Fitting a minibinder to a polyketide cyclase

The site on this polyketide cyclase from Bacteroidota poses a mixed chemical problem: a binder must cover greasy side chains on a helix and neighboring strands while accommodating the charges and loop backbone around them. The binding changes described here are a model's assessment of predicted structures, and neither they nor the structures have been measured.

The target sequence is MRHENIHITTDIDINASKETVWKALTDIKSWQDWASLVHSCRGNVEKDGELTLRFINPQGGSYAFKRTVFLYDEGNAFGWTGDAFAGMKDFHVFELESIDNQRTRFIQSDGLHGADVPGIKQLEQAMLKGYEIFNQELKNFIEDPDSNQLFTNHQ

The 64-residue binder starts as MKTQKEKVEEFRKELAEALKEIIRQYKKNGGSFPSNITKEDLIEFIKYAGRYVEDDPEIIKELE

The predicted pose of the binder on its target:
Amino acid sequence: MRHENIHITTDIDINASKETVWKALTDIKSWQDWASLVHSCRGNVEKDGELTLRFINPQGGSYAFKRTVFLYDEGNAFGWTGDAFAGMKDFHVFELESIDNQRTRFIQSDGLHGADVPGIKQLEQAMLKGYEIFNQELKNFIEDPDSNQLFTNHQ
Amino acid sequence: MKTQKEKVEEFRKELAEALKEIIRQYKKNGGSFPSNITKEDLIEFIKYAGRYVEDDPEIIKELE
């Protein structure tokens, strides 16, 4: 396995408590309602739980990405791993840090180990923008006063 | 300044260009990389990494 890696880290400050951000983040069924790049996300957000993610591809051709929760630290972090291609795995992590009782730093990171593909740094930069879009959409969802994720079920 | 829709469109364009650059490098190296990555592996990588882009047959066709 080759050792050149993708490693992306993004963050955004969300004007909500860590508990509020955690509840929104881990309600993965709701992602399809606010994350414009996500078709659906289903499964069990718990250590060793299985997730099935589908992303929006406007030209069709949807592919289910199966992931395993390898990191689950209630209220603080969760992350998944799974096959990317050619025996390589991605490691995707979400982390929360309190700024204060009413503000949270949301950190999203992704690592793809063993990729030795010329031009991969340009891809890394593009993928970073996709994660920034997700971060902003989570922030928008949580901070929207009309949000109902805390009091109602999502389909 | 940019809307969320414009940001998504820019992301998809940049992702597509990044995938095309990887293909150009593959061809420049005579249909191989210094690593042991096969053509099939590269196709799988492009499909994996391009999950957000419009299905662009031109991306895959550049490997042919």

Each mutant is compared with the parent sequence, the best design up to that point.

The first mutant combines A18L, Y48D, R51I and P57S. Ala18, in helix 1, meets target Gln122 and Leu123. Tyr48, in helix 2, covers target Phe65 and Ala84, the loop residue Arg51 lies against target Phe55 and Phe65, and Pro57 grazes target Gln59. The modelled interaction gets much weaker, with no credible binding arrangement. Putting a carboxylate where a ring covered nonpolar surface is one plausible cause.

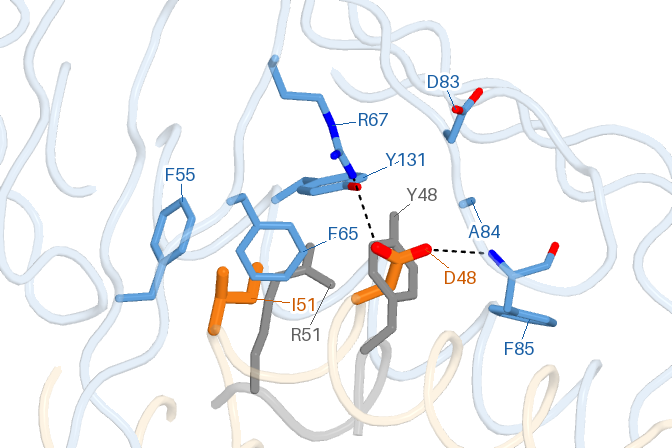
Y48D and R51I near target Phe55, Phe65 and Ala84, with old side chains gray, new ones orange and target residues blue. Throughout, dashed lines are the polar contacts of just the one model drawn; the text goes by what most predictions agree on, which may be fewer bonds.

Next come S32K, F45L, K47R and E64D. Only Phe45, in helix 2, has steady contacts, with target Phe85 and Leu123. The set is predicted to improve binding and becomes the parent sequence. Leu45 keeps both partners, Arg47 brushes target Tyr63, and binder Leu19 now reaches target Leu123. A smaller hydrophobe may let the helices settle closer, though no substitution is isolated.

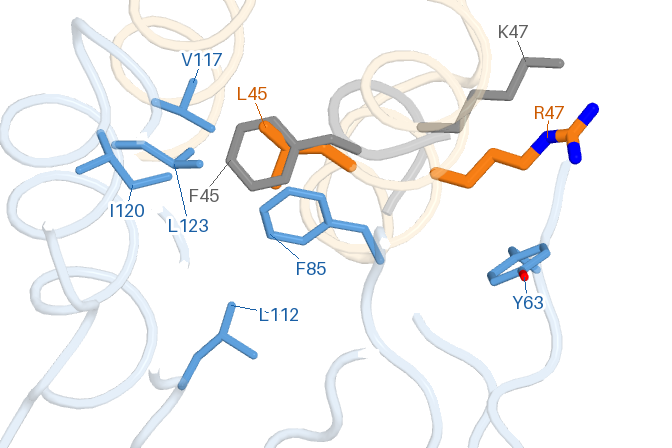
F45L and K47R with target Tyr63, Phe85 and Leu123.

R12S and L19F both fall in helix 1, where Arg12 hydrogen-bonds to the backbone of target Ile56 and rests on target Pro58, and Leu19 touches target Leu123. Predicted binding suffers badly. Ser12 loses the hydrogen bond, and although Phe19 keeps its partner, binder Leu45 and Ala49 lose it, suggesting that the ring crowds them out.

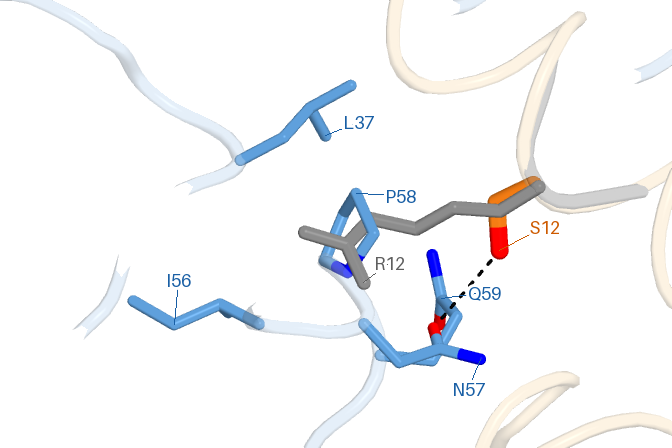
R12S beside target Ile56 and Pro58.

E14A and E44R replace two acids. Glu14 forms a salt bridge with target Lys129, while Glu44, in helix 2, contacts target Phe85 and hydrogen-bonds to the backbone of target Ala86. The modelled interaction weakens. Both new residues still touch the target, but the salt bridge and hydrogen bond are gone, and either loss could matter.

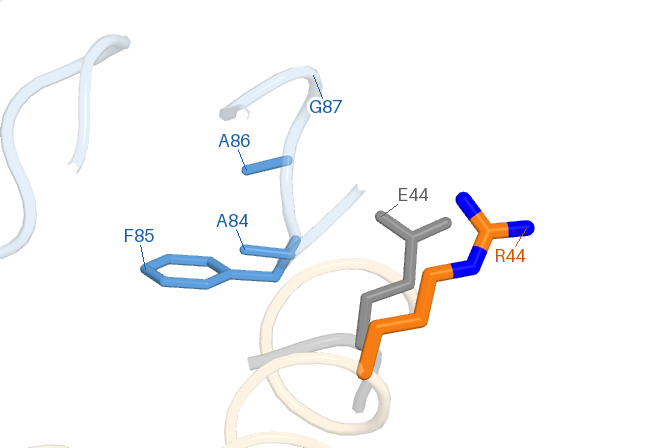
E44R beside target Phe85 and Ala86.

Another mutant carries D41E, Y52F, V53M and E54F. Asp41 touches target Ala86. In the loop after helix 2, Tyr52 sits on target Leu37 and Phe55, Val53 skims target Asn57, and Glu54 meets target Asn57 and Gln59. Predicted binding is essentially unchanged, and the parent sequence stays. Glu41 and Phe52 keep the old contacts, so the tyrosine hydroxyl seems dispensable, while Met53 and Phe54 only graze the target.

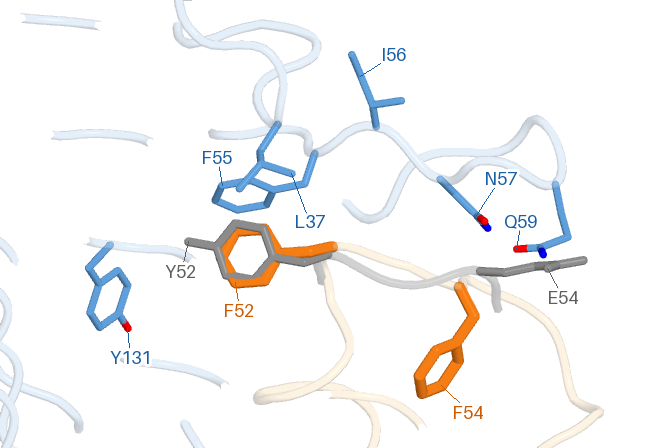
Y52F and E54F with target Leu37, Phe55, Asn57 and Gln59.

R12K, F33I, R51K and E54P come together. Arg12, Arg51 and Glu54 have the partners described above, and Phe33, in the loop after helix 1, covers target Val117 and Pro118. This is predicted to impair binding severely. Ile33 keeps its contacts, but Lys12 disengages, Lys51 loses target Phe65, and Pro54 only brushes target Pro58. Positive charge alone apparently cannot replace arginine's reach and flat guanidinium group.

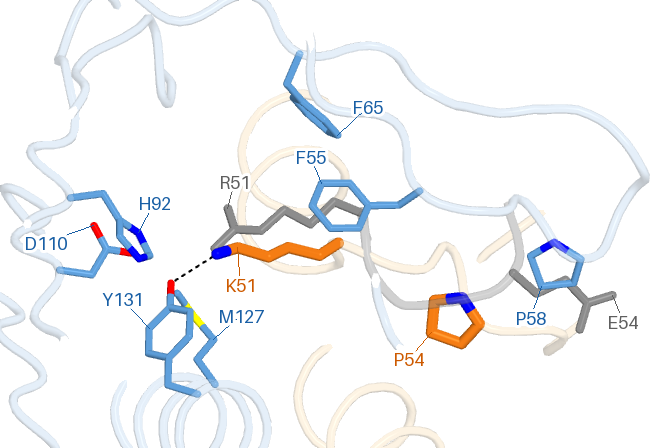
R51K and E54P with target Phe55, Pro58 and Phe65.

N29R, at the end of helix 1, and D56R, in helix 3, replace residues with no lasting target contact. The modelled interaction gets stronger, and both are carried forward. Arg29 reaches target Pro118 and Arg56 lies against target Tyr63. Binder Pro34 also gains target Asp116 and Pro118, while Ser35 gives up a hydrogen bond. The long side chains probably help by extending the interface at its edges.

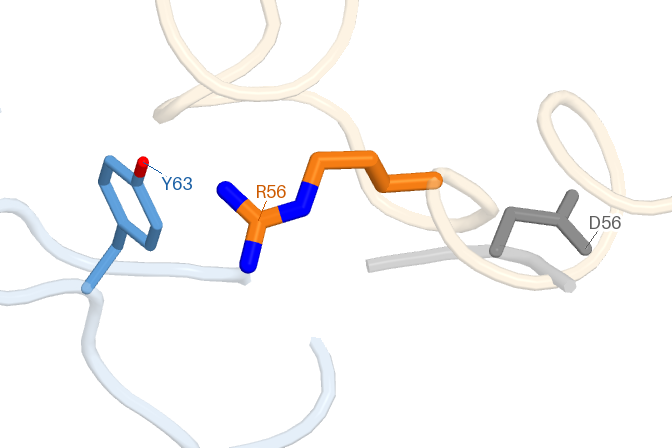
D56R beside target Tyr63.

With R12M and V53Y, the residues replaced are the arginine bonded to target Ile56 and the valine skimming target Asn57. A much weaker interaction is predicted. Met12 just reaches target Leu37, and Tyr53 finds no stable partner. Serine, lysine and methionine all lose the backbone hydrogen bond, which points to a specific need for arginine, although each came with other substitutions.

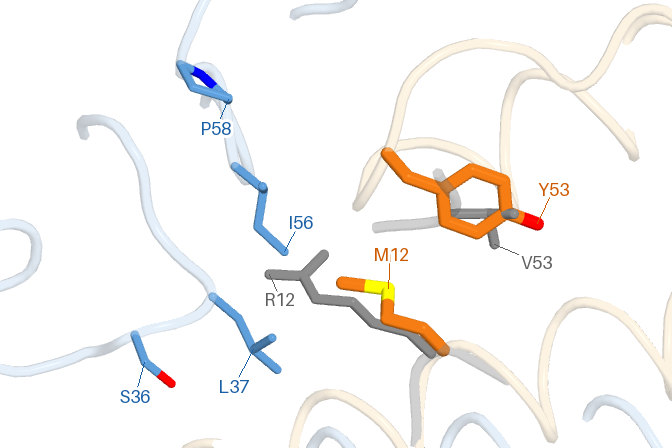
R12M and V53Y near target Leu37, Ile56 and Pro58.

I22Y is paired with F33I. Ile22, in helix 1, nestles against target Val117, Gly119 and Leu123, near Phe33 on target Val117 and Pro118. The pair is predicted to impair binding. Tyr22 adds a hydrogen bond to the backbone of target Pro118, but neither new residue touches target Val117, and other helix 1 contacts drop away. The ring may be too bulky here.

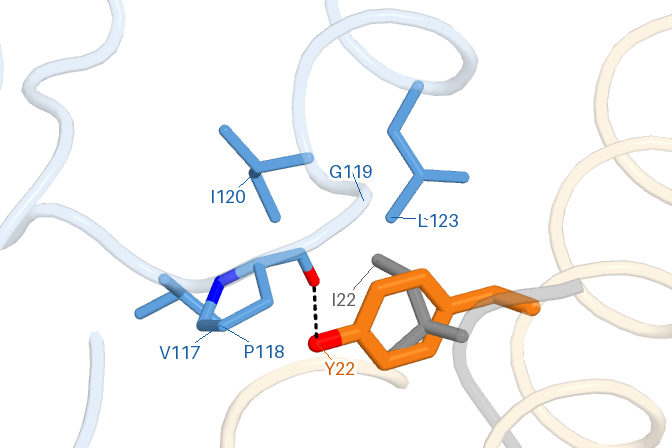
I22Y among target Val117, Pro118, Gly119 and Leu123.

F11E and P34H alter Phe11, which spans target Leu37, Ala126, Lys129, Gly130 and Ile133 from helix 1, and Pro34, on target Asp116 and Pro118. The modelled interaction gets weaker. Glu11 loses target Leu37 and Ala126, and His34 comes away from the surface. A carboxylate is presumably a poor match for this largely nonpolar patch, even beside a lysine.

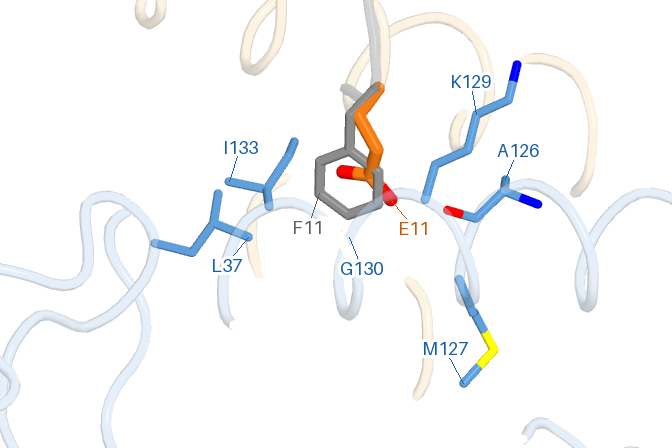
F11E with target Leu37, Ala126, Lys129, Gly130 and Ile133.

In the mutant with K7E, E17M, L19Y and R51H, the old Lys7 and Glu17 graze target Ile133 and Gln122 respectively, Leu19 touches target Leu123, and Arg51 lies on target Phe55 and Phe65. Predicted binding falls sharply. Yet Tyr19 keeps its partner and His51 adds backbone hydrogen bonds to target Phe55, Asn57 and Tyr63. Binder Tyr48 loses a hydrogen bond to target Asp90, and binder Lys2 comes near the like charge of target Lys129, but the contacts do not readily explain so large a drop.

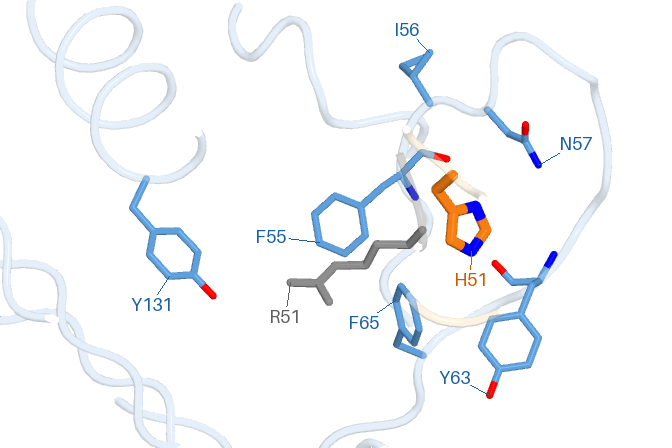
R51H with target Phe55, Asn57, Tyr63 and Phe65.

F11R and E21V replace the broadly engaged Phe11 and Glu21, which touches target Gln122. The modelled interaction is far weaker, and no reliable complex emerges. Arginine would bring charge into the nonpolar patch, next to target Lys129, which may be the trouble.

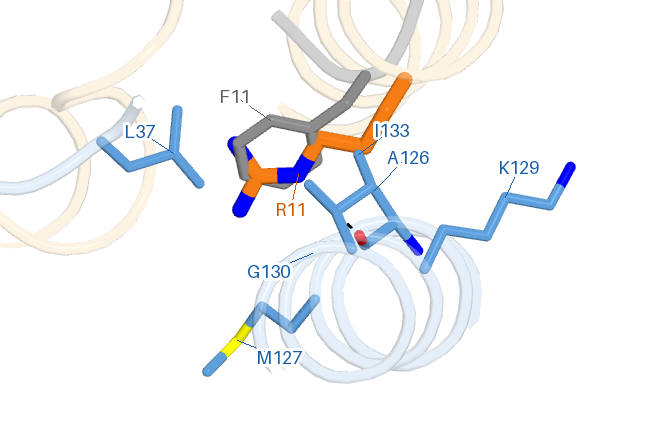
F11R with target Leu37, Ala126, Lys129 and Ile133.

Q4K, F11Q, E44I and R47Y follow. Gln4 hydrogen-bonds to target Glu137, Phe11 fills its patch, Glu44 holds target Phe85 and Ala86, and Arg47 has no consistent partner. These are predicted to impair binding greatly, again leaving the binder without a trustworthy placement. Blame cannot be apportioned, but acidic, basic and neutral polar replacements for Phe11 have all accompanied losses.

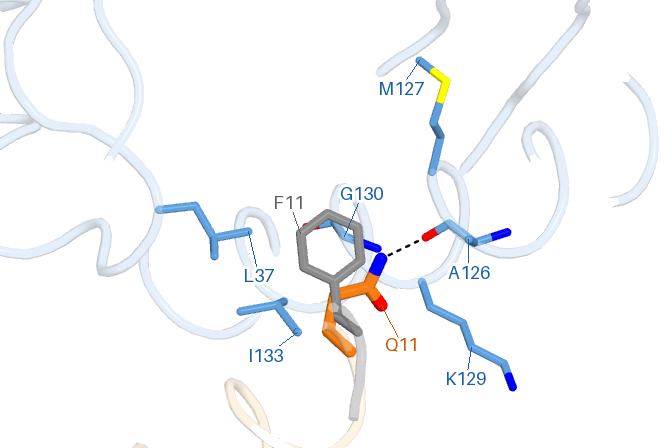
F11Q with target Leu37, Ala126, Gly130 and Ile133.

L19Q and E44Q put amides in place of the leucine on target Leu123 and the glutamate on target Phe85 and Ala86. Binding is predicted to weaken. Gln44 preserves the contacts, hydrogen bond included, whereas Gln19 lets go. That makes position 19 the likelier cause, though the lost charge at 44 could contribute.

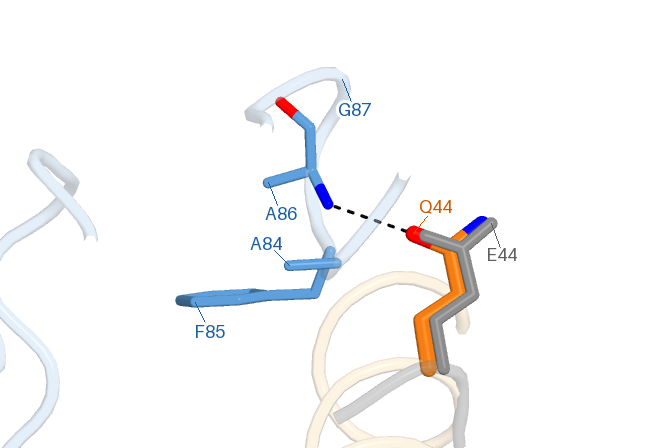
E44Q beside target Phe85 and Ala86.

E54P and P57D change Glu54, now against target Pro58 and Gln59, and Pro57, which sits clear of the target in helix 3. Here the modelled interaction strengthens, giving a new parent sequence. Pro54 keeps both partners and gains a backbone hydrogen bond to target Gln59, while Asp57 brushes target Tyr63. Proline may steady the loop. If so, the earlier E54P mutant probably suffered from its other substitutions or its different parent sequence.

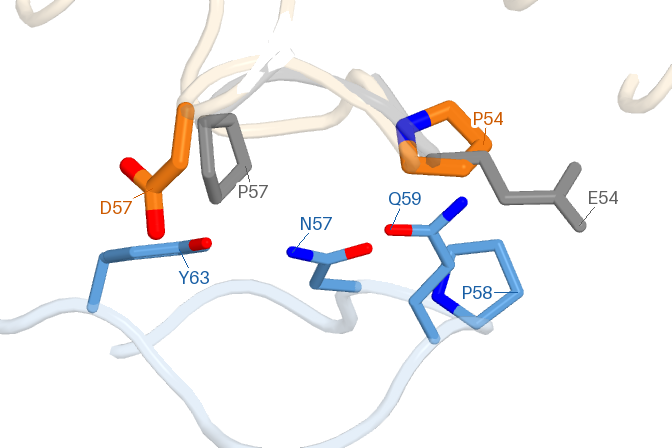
E54P and P57D with target Pro58, Gln59 and Tyr63.

A18P, L42F, L45M and A49G converge on target Leu123, which Ala18, Leu45 and Ala49 all touch, while Leu42 grazes target Val117. The modelled interaction becomes far weaker, with no convincing bound structure. Proline and glycine both tend to destabilize helices, and position 18, where leucine also accompanied a large loss, may have room only for a small, helix-friendly residue.

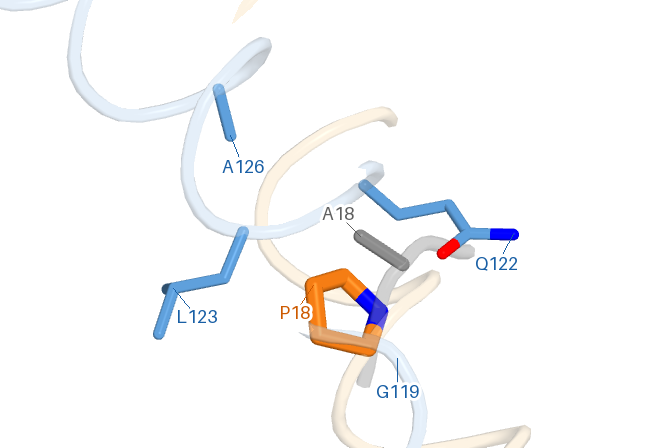
A18P beside target Gln122 and Leu123.

The best design carries N29R, S32K, F45L, K47R, E54P, D56R, P57D and E64D. It has a confidently modelled interface and is predicted to bind far better than the starting design.

Its sequence is MKTQKEKVEEFRKELAEALKEIIRQYKKRGGKFPSNITKEDLIELIRYAGRYVPDRDEIIKELD

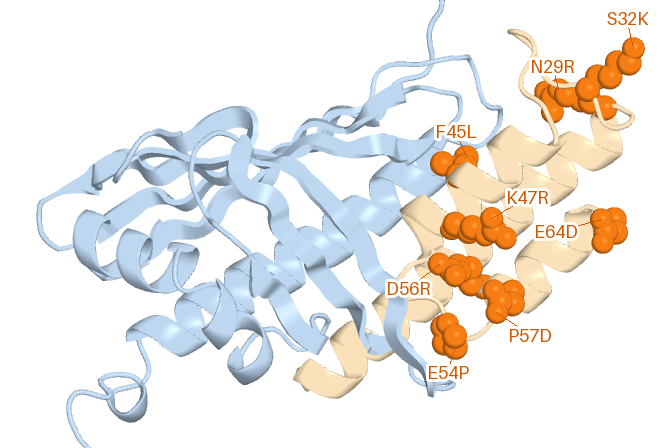
The final complex, with the target pale blue, the binder pale orange and side chains that differ from the start as orange spheres.

The predictions favor a closely fitted nonpolar center: binder Phe11 on the patch around target Ala126 and Ile133, and binder Ala18, Leu19, Ile22, Leu45 and Ala49 around target Leu123. Rings at binder positions 33, 48 and 52 cover the flanking surfaces. Polar contacts are best kept from binder Arg12 to the backbone of target Ile56, Glu14 to target Lys129, and Glu44 to the backbone of target Ala86. At the rim, arginines at 29, 51 and 56 and proline at 54 are favored. Since every substitution was tested in company, these preferences remain inferences, but the predictions argue against polar residues at 11 or 19, extra bulk at 18, 19 or 22, helix breakers in the center, and lysine as a stand-in for arginine at 12 or 51.